Interviewer: How does an antibody grip a site where oily side chains sit among charges and exposed backbone? The target is large ribosomal subunit protein uL23 from Verrucomicrobiota.

Its sequence is: MNEPFDHLQTVLLTEKATLLSEKENQYVFRVAPRANKLEIKRAVEVLFKKTVVNVNTANFAGKKKRERTASFGRRANWKKAIVTLKEGEKLDLV

The starting antibody Fv is: VH: EVQLVESGGGLVQPGGSLRLSCAASGFDIDDYHMTWVRQAPGKGLEWIGYINAFDGSTYYASWAKSRSTISRDTSKNTVYLQMGSLRAEDMAVYYCARLTLLPGIGIVAWGQGTTVTVSS VL: AIRMTQSPSSFSASTGDRVTITCQASESIGNSLSWYQQKPGKAPKLLIYYADTLASGVPSRFSGSGSGTDFTLTISSLQPEDFATYYCAQSLSSESPLVVFGGGTKVEIK

Computed backbone of the complex, before any changes:
């Protein structure tokens, strides 16, 4: 039930996130709101067999969004994680 | 417990359309991307496209772009697939699935599928 | 677009056999490959992700290996419940579409 991929919701592939991976060996994830830094570290280490040296997180409030024909809904709060890998280790995101 | 239940399959005429639903439970479709995959009788798996959980944007396989629409109703926790201009090769079991956009992971949970039959 | 080629397309095997299935990508995909198991009449199930990591509840007789373009799924001692079709899939690459399946490998009872 507590799979590593339940803590990591998606990888962010924005232009800024791509630069972080190329230049700083840092990778940006959207993570489950309840995931803590230790769970995120372990998830990345288990899923990708890498060594995580640092995890930084930031919480964001959900915003209202209107989809095409959909009713109004408030997006859930979400959490962003920036994960730094050990020097010499990389994730192949692209 | 994560569950995905597809519905809306059945017999359609050539040139007709399909409209499938996928009711999700055990998670919110606002938190995890959703995808559709089909499988013709005796054939392999064929990815159709997905809907982004966070902004509702969609992306399709090139063969599916011109005649497919993936949408959702987050208030019902339900994802939809519409496909028009149906032909015999569109006869398949259609699966909805939860997609994780993490390197090498992809689809992590599948529905049991709904069958679309295209009449002769 | 990236193409995934599986071999063999099918074969017959006996309980206890060592089974090897290969998957080849048309260009390097690093470790961005997963394996799925599909039993007749059932939906696929995630078996292996990130080339070689077993999904939860998957028996240790299953293993994955490879990187880049050439990948292998191995079943060290085939069990009755392992007769199924196996698919590799590429996901999250620079290519479109986001998910590309191999053609499948059917493992049948000899």
């Amino acid at each position: 039930m507590n799979e590593p991929f339940d803590h990591l919701q998606t990888v962010l592939l924005t232009e800024k996130a791509t630069l972080l991976s190329e230049k700083e060996n840092q990778y940006v994830f959207r993570v489950a709101p309840r995931a803590n830094k230790l769970e995120i570290k372990r998830a990345v280490e288990v899923l990708f067999k890498k060594t995580v040296v640092n995890v930084n997180t930031a919480n964001f409030a959900g915003k209202k969004k209107r989809e095409r024909t959909a009713s109004f809904g408030r997006r859930a709060n979400w959490k962003k994680a920036i994960v730094t890998l050990k020097e010499g280790e990389k994730l192949d995101l692209v | 417990e994560v569950q995905l239940v597809e519905s809306g399959g059945g017999l359609v005429q050539p040139g007709g359309s399909l409209r499938l639903s996928c009711a999700a439970s055990g998670f919110d479709i606002d938190d995890y991307h959703m995808t559709w995959v089909r499988q013709a009788p005796g054939k392999g798996l064929e990815w159709i496209g997905y809907i982004n959980a966070f902004d509702g944007s969609t992306y399709y396989a090139s063969w599916a772009k011109s005649r497919s629409t993936i949408s959702r109703d987050t208030s019902k926790n339900t994802v939809y697939l519409q496909m028009g201009s149906l032909r015999a090769e569109d006869m398949a079991v259609y699966y909805c699935a939860r997609l994780t956009l993490l390197p090498g992971i992809g689809i992590v949970a599948w529905g049991q599928g709904t069958t679309v039959t295209v009449s002769s | 677009a990236i193409r995934m080629t599986q071999s063999p397309s099918s074969f017959s095997a006996s309980t206890g056999d060592r089974v090897t299935i290969t998957c080849q990508a048309s260009e390097s995909i690093g470790n961005s490959l997963s394996w799925y198991q599909q039993k007749p009449g059932k939906a696929p199930k995630l078996l292996i992700y990130y080339a070689d990591t077993l999904a939860s509840g998957v028996p240790s007789r299953f293993s994955g290996s490879g990187s880049g373009t050439d990948f292998t799924l191995t079943i060290s001692s085939l069990q009755p419940e392992d007769f199924a079709t196996y698919y590799c899939a590429q996901s999250l690459s620079s290519e479109s579409p986001l998910v590309v399946f191999g053609g499948g490998t059917k493992v049948e009872i000899k």

Designer: It needs to cover the oily parts while giving polar groups partners. Initially, heavy-chain CDR-H3 and light-chain CDR-L2, with nearby framework, meet target F5, L47 and F48. Salt bridges join heavy-chain R98 to target D6 and light-chain D52 to target K49. Numbering is sequential along each chain. All structures and outcomes here are computed, not measured.

Interviewer: Up, down or flat: how do heavy-chain L101->G and light-chain S56->Y together affect predicted binding?

Designer: Flat, in the prediction, so neither is kept. Glycine retains the backbone hydrogen bond to target V11 and adds bonds to Q9 and T10. Tyrosine trades serine's hydrogen bonds with target E3 for packing against M1 and E3. Gains and losses may cancel.

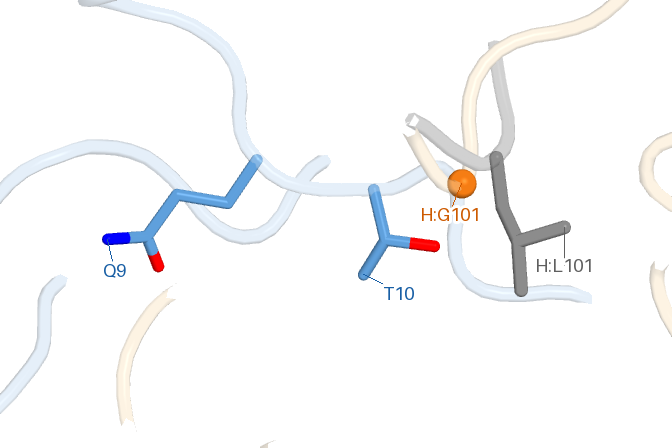
Heavy-chain L101->G near target Q9 and T10, with the old side chain gray, the new one orange and target residues blue. The close-ups each come from a single predicted structure, whose polar contacts are dashed; the text follows the consensus of the predictions, so the two can differ.

Interviewer: Is heavy-chain T100->F expected to strengthen binding?

Designer: No, it is predicted to weaken it, and threonine stays. Phenylalanine rests against target F5, which threonine only grazes, but heavy-chain Y32 and R98 lose their hydrogen bond and salt bridge to target D6. Those seem worth more than the added packing.

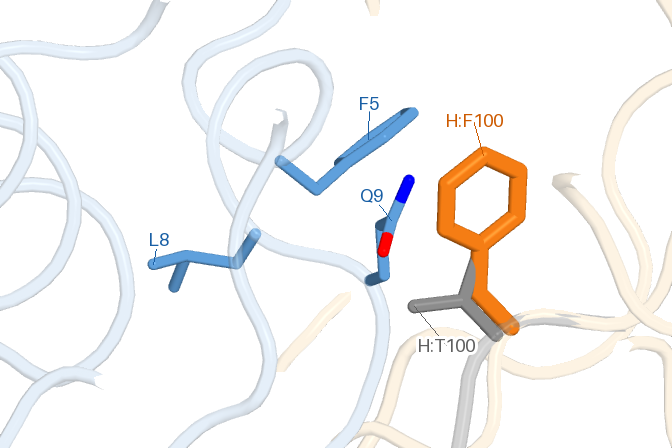
Heavy-chain T100->F beside target F5, L8 and Q9.

Interviewer: Do heavy-chain F54->D and L102->F improve recognition?

Designer: No, predicted recognition worsens greatly, and both are dropped. Originally heavy-chain F54 covers target Q9, T10 and R30, while heavy-chain L102 nestles among target F5, L8, T10 and F29. The variant cannot be placed reliably, so lost aromatic cover and crowding are only possibilities.

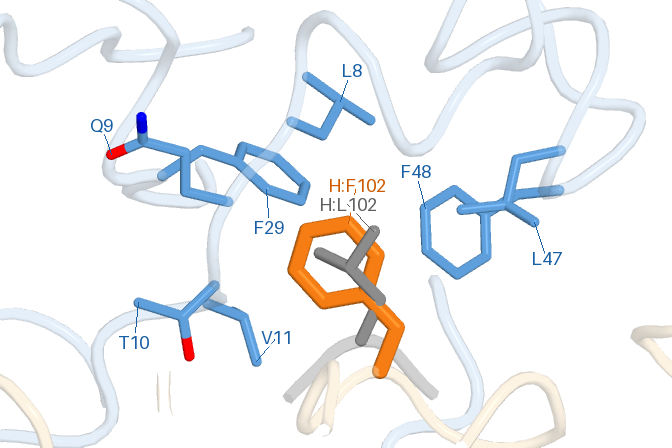
Heavy-chain L102->F among target L8, T10, V11 and F29.

Interviewer: Would you estimate that light-chain S94->Y improves, impairs or maintains binding?

Designer: It is expected to maintain it, so serine stays. Serine in CDR-L3 just brushes target V94, whereas tyrosine lies against target L13, apparently too peripheral a contact to help.

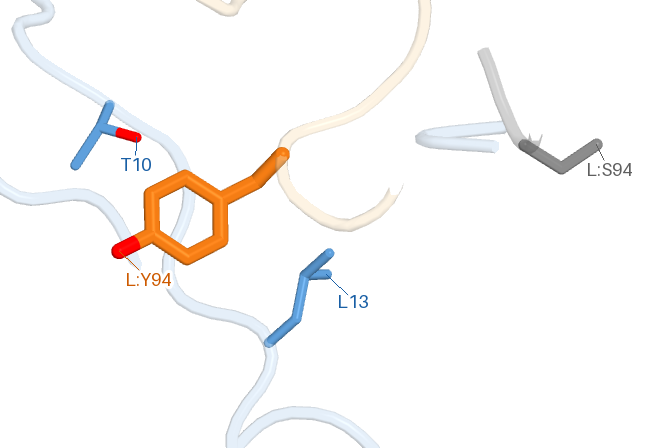
Light-chain S94->Y near target T10 and L13, with the old binder overlaid on the new pose.

Interviewer: Which way does predicted binding go with heavy-chain L102->R and light-chain T53->S?

Designer: Far down, by prediction, and neither is kept. No dependable binding arrangement emerges. Light-chain T53 has only faint contact around target L47, so I suspect the charge replacing leucine in oily surroundings, though the pair leaves that unproven.

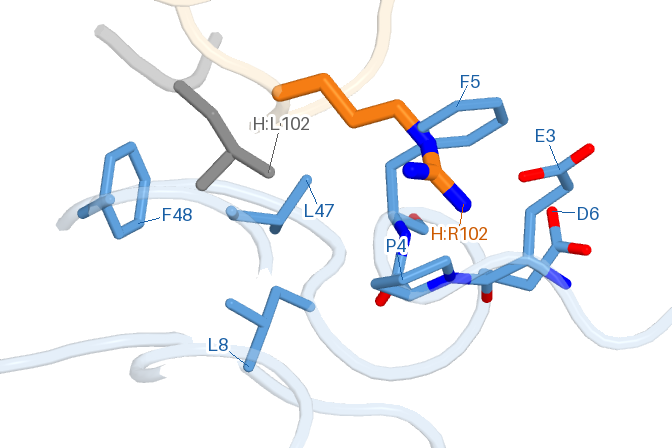
Heavy-chain L102->R near target F5, L8, L47 and F48, with the variant overlaid on the earlier pose.

Interviewer: Is light-chain S56->T predicted to strengthen binding?

Designer: No, it is probably neutral, and we keep serine. Threonine also has a hydroxyl and preserves the hydrogen bonds to target E3; its extra methyl brings no evident benefit.

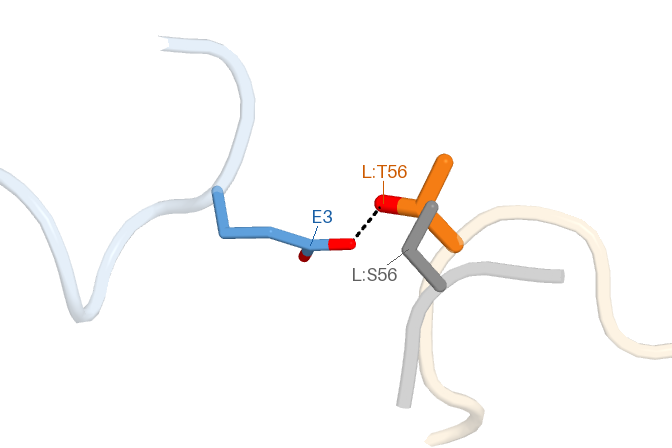
Light-chain S56->T beside target E3.

Interviewer: Does recognition improve with heavy-chain I105->L and V108->L?

Designer: No, it is predicted to worsen, so both are discarded. The original isoleucine meets target L47 and the valine meets target F5. The variant's placement is uncertain, but both replacements remain hydrophobic, suggesting that shape matters too.

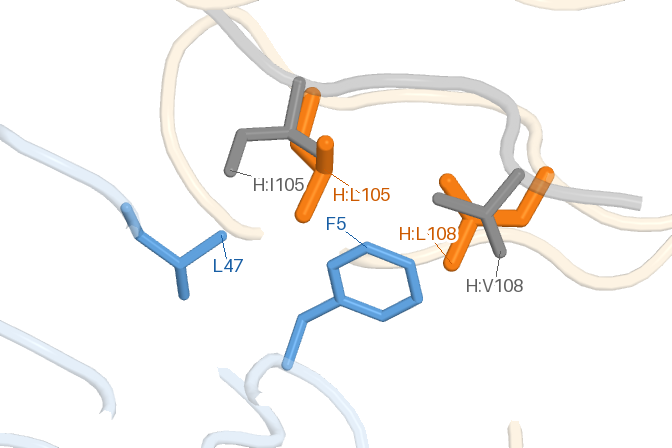
Heavy-chain I105->L and V108->L near target F5 and L47.

Interviewer: What is your estimate for heavy-chain Y32->R with light-chain Y49->A?

Designer: Predicted binding is maintained, and the starting design stands. Arginine preserves tyrosine's hydrogen bond to the target D6 backbone. Alanine gives up most of the packing against target F5 and L47, but light-chain T53 gains a bond to that leucine's backbone, perhaps compensating.

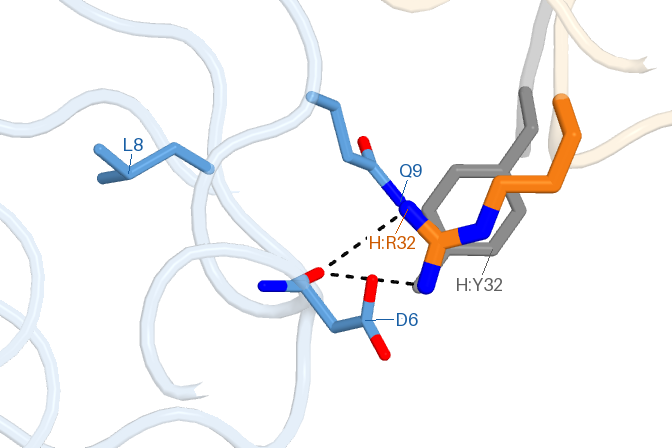
Heavy-chain Y32->R beside target D6, L8 and Q9.

Interviewer: Up, down or flat for heavy-chain F54->L and light-chain T53->L?

Designer: Down, in the model, so neither carries forward. The heavy-chain leucine keeps target R30 and reaches W78, but abandons Q9 and T10. The light-chain leucine makes fuller contact with target L47 and K49. Elsewhere, heavy-chain D30 gains a backbone hydrogen bond to target R30, and light-chain S56 loses a bond to target E3. The losses apparently outweigh the gains.

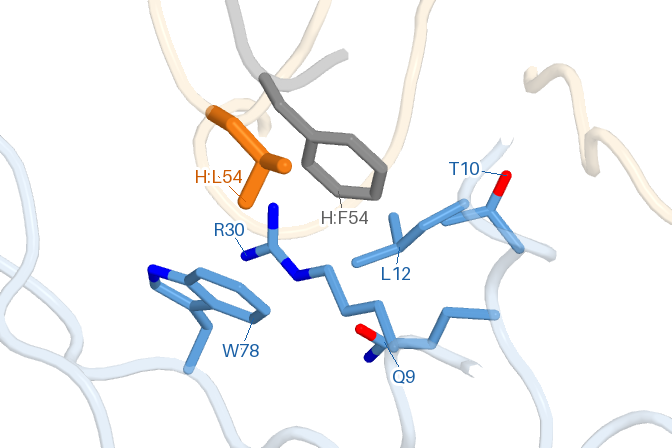
Heavy-chain F54->L near target Q9, T10, R30 and W78.

Interviewer: Are heavy-chain H33->R and light-chain Y50->E expected to strengthen binding?

Designer: No, they are predicted to weaken it severely, and both are rejected. Histidine only skims target T10, while tyrosine leans on target F48. The variant has no trustworthy pose; a carboxylate facing that oily ring is one plausible cost.

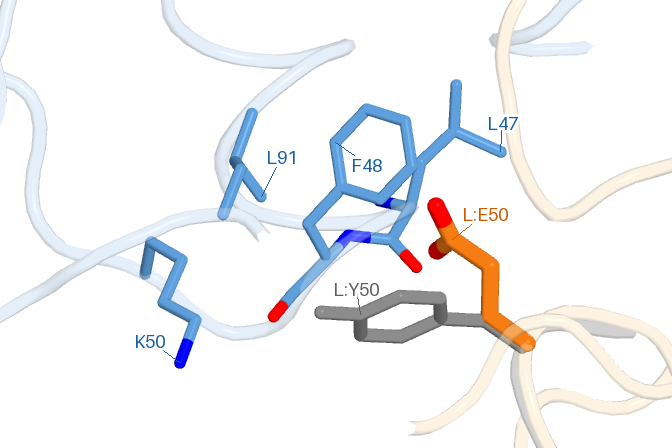
Light-chain Y50->E near target L47 and F48, with the variant overlaid on the earlier pose.

Interviewer: Does light-chain A55->Q give improved recognition?

Designer: Yes, predicted recognition improves, making this the best design so far. Alanine in CDR-L2 has no consistent partner, while glutamine reaches target F5. Heavy-chain Y32 also gains contact with target M1. The longer side chain seems to fill unused space beside the target's ring.

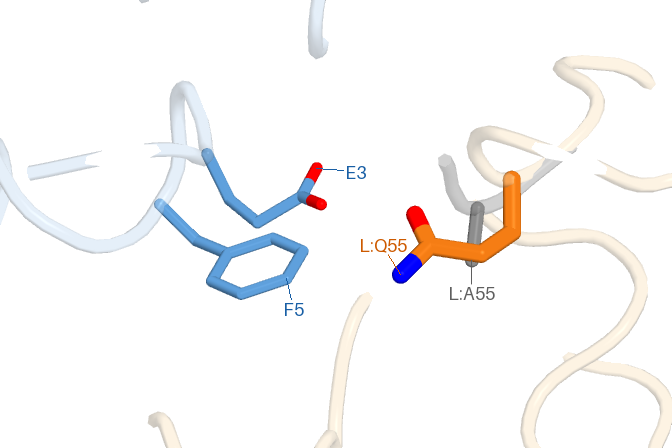
Light-chain A55->Q beside target E3 and F5.

Interviewer: On that background, do heavy-chain D30->Q and P103->M improve, impair or maintain predicted binding?

Designer: They likely improve it, and both carry forward. In CDR-H1, where aspartate has no steady contact, glutamine hydrogen-bonds to the backbone of target R74 and A76. In CDR-H3, proline's contacts with target F48 and L93 give way to methionine's with L47 and F48. The pose shifts: heavy-chain D31 gains target Q9 and P33, and heavy-chain T100 gains target F5, while heavy-chain L102 leaves target F5 and F29. Longer reach may help, but neither mutation can take sole credit.

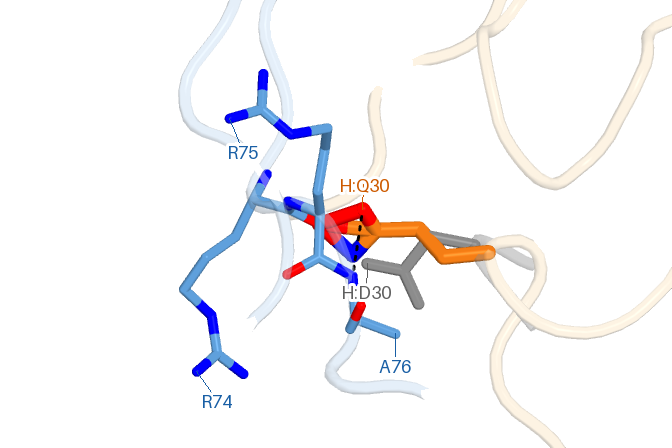
Heavy-chain D30->Q near target R74, R75 and A76, with the old binder overlaid on the new pose.

Interviewer: Which way do heavy-chain F27->Y and light-chain Y50->L move modelled binding?

Designer: Up, by prediction, and both join the best design so far. Either heavy-chain ring lies against target M1. In the shifted pose, light-chain Y50 hardly reaches target L47, whereas leucine settles against it, plausibly a better hydrophobic fit. Light-chain Q55 firms up against target F5, although heavy-chain Q30 loses its bond to target A76. The mutations' separate contributions are unknown.

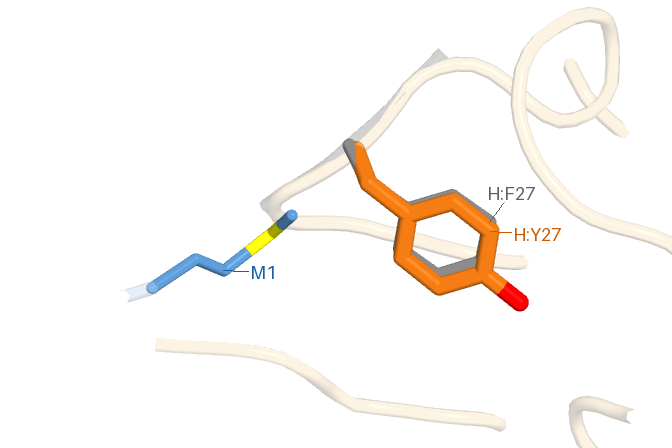
Heavy-chain F27->Y beside target M1.

Interviewer: Are heavy-chain L102->S and light-chain S56->D predicted to tighten binding?

Designer: No, they are expected to weaken it greatly, and neither is kept. No reliable pose appears. Serine removes the hydrophobic bulk against target L8 and T10, and aspartate replaces a hydroxyl bonded to target E3 with a like charge. Either could hurt.

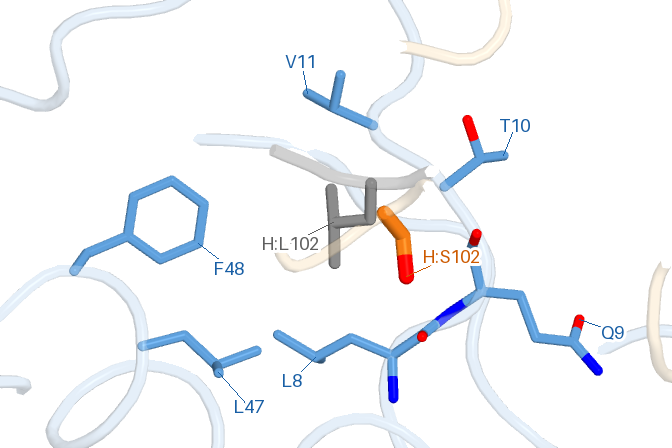
Heavy-chain L102->S near target L8, T10 and V11, with the variant overlaid on the earlier pose.

Interviewer: Do heavy-chain Y32->L and V108->F improve recognition?

Designer: No, modelled recognition is far worse, so both are dropped. Leucine loses tyrosine's packing with target M1 and its bond to the D6 backbone. Phenylalanine keeps target F5 and adds N2, but the pose moves. Heavy-chain M103 and light-chain L50 both leave target L47, suggesting a disturbed fit well beyond the mutations.

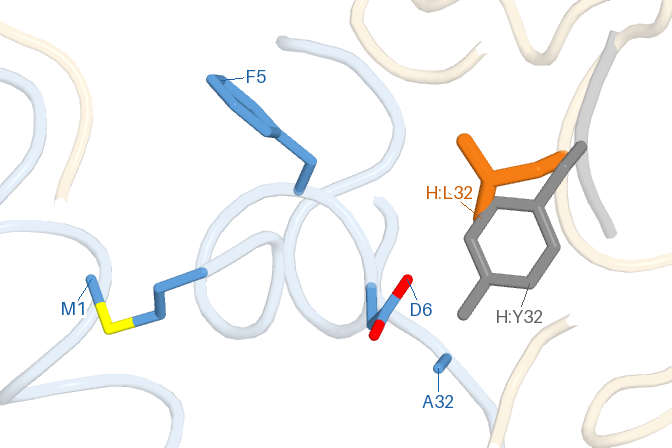
Heavy-chain Y32->L near target M1, F5 and D6.

Interviewer: How would you estimate heavy-chain I105->L with V108->Y?

Designer: The pair is predicted to impair binding badly, and the originals stay. Both originals now touch target F5, with isoleucine also against target L47. The variant's placement is unresolved. Every enlargement of heavy-chain V108 accompanies a predicted decline, suggesting limited room, but each comes with another mutation.

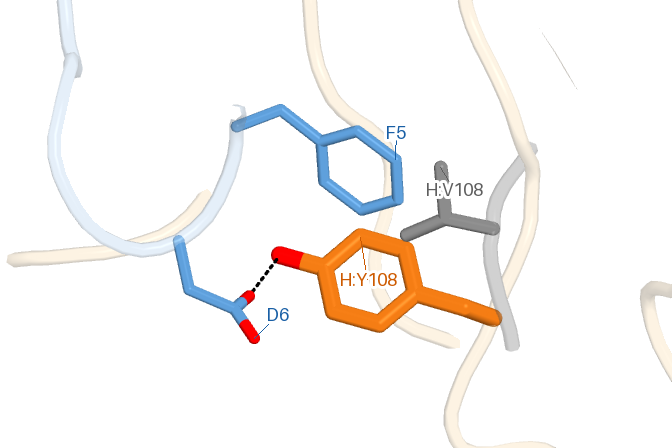
Heavy-chain V108->Y beside target F5 and D6.

Interviewer: Up, down or flat for heavy-chain F54->D and light-chain D52->Y?

Designer: Far down, in the prediction, and neither is kept. Aspartate forms a salt bridge with target R30 but surrenders the ring's packing across Q9, T10 and R30. Tyrosine replaces the salt bridge to target K49 with simple contact. Heavy-chain T100 and light-chain Q55 also lose target F5. The new charge pair apparently cannot repay all that.

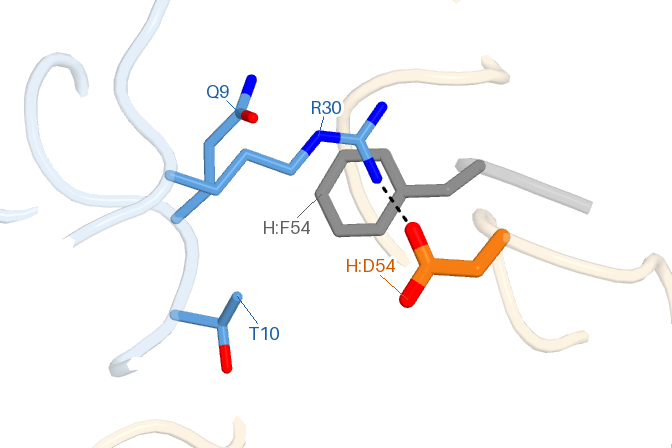
Heavy-chain F54->D near target Q9, T10 and R30.

Interviewer: Which design comes out best overall?

Designer: The one combining heavy-chain F27->Y, D30->Q and P103->M with light-chain Y50->L and A55->Q. It is predicted to bind far better than the start, with a confidently modelled interface.

Its sequence is: VH: EVQLVESGGGLVQPGGSLRLSCAASGYDIQDYHMTWVRQAPGKGLEWIGYINAFDGSTYYASWAKSRSTISRDTSKNTVYLQMGSLRAEDMAVYYCARLTLLMGIGIVAWGQGTTVTVSS VL: AIRMTQSPSSFSASTGDRVTITCQASESIGNSLSWYQQKPGKAPKLLIYLADTLQSGVPSRFSGSGSGTDFTLTISSLQPEDFATYYCAQSLSSESPLVVFGGGTKVEIK

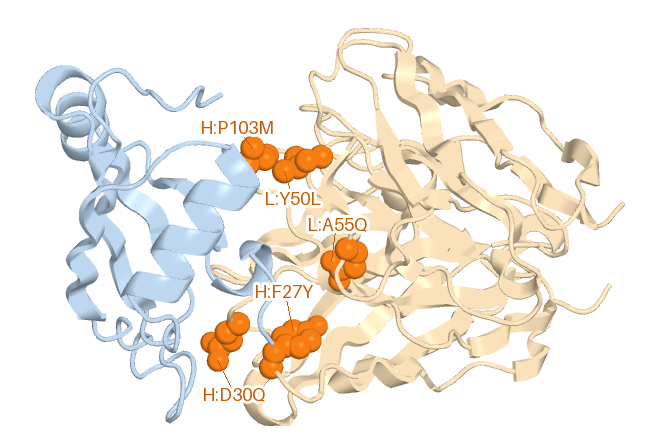
The final complex, with the target pale blue, the binder pale orange and side chains differing from the start as orange spheres.

Interviewer: What does this target want from a binder?

Designer: The predictions favor close-fitting cover for target F5, L47 and F48. That comes from hydrophobic heavy-chain M103, I105 and V108 and light-chain L50, with compact heavy-chain T100 and the reach of light-chain Q55. They also favor leucine at heavy-chain 102 against target L8 and T10, a ring at heavy-chain 54 across target Q9, T10 and R30, and glutamine at heavy-chain 30 reaching target A76.

Around that packing, they favor keeping the salt bridges from heavy-chain R98 to target D6 and light-chain D52 to target K49, plus a hydrogen-bond donor at heavy-chain 32 for the target D6 backbone. They argue against a bulky ring at heavy-chain 100. More tentatively, because those mutations come paired, they discourage enlarging heavy-chain V108, replacing heavy-chain L102 or F54, and placing charges against the oily patch.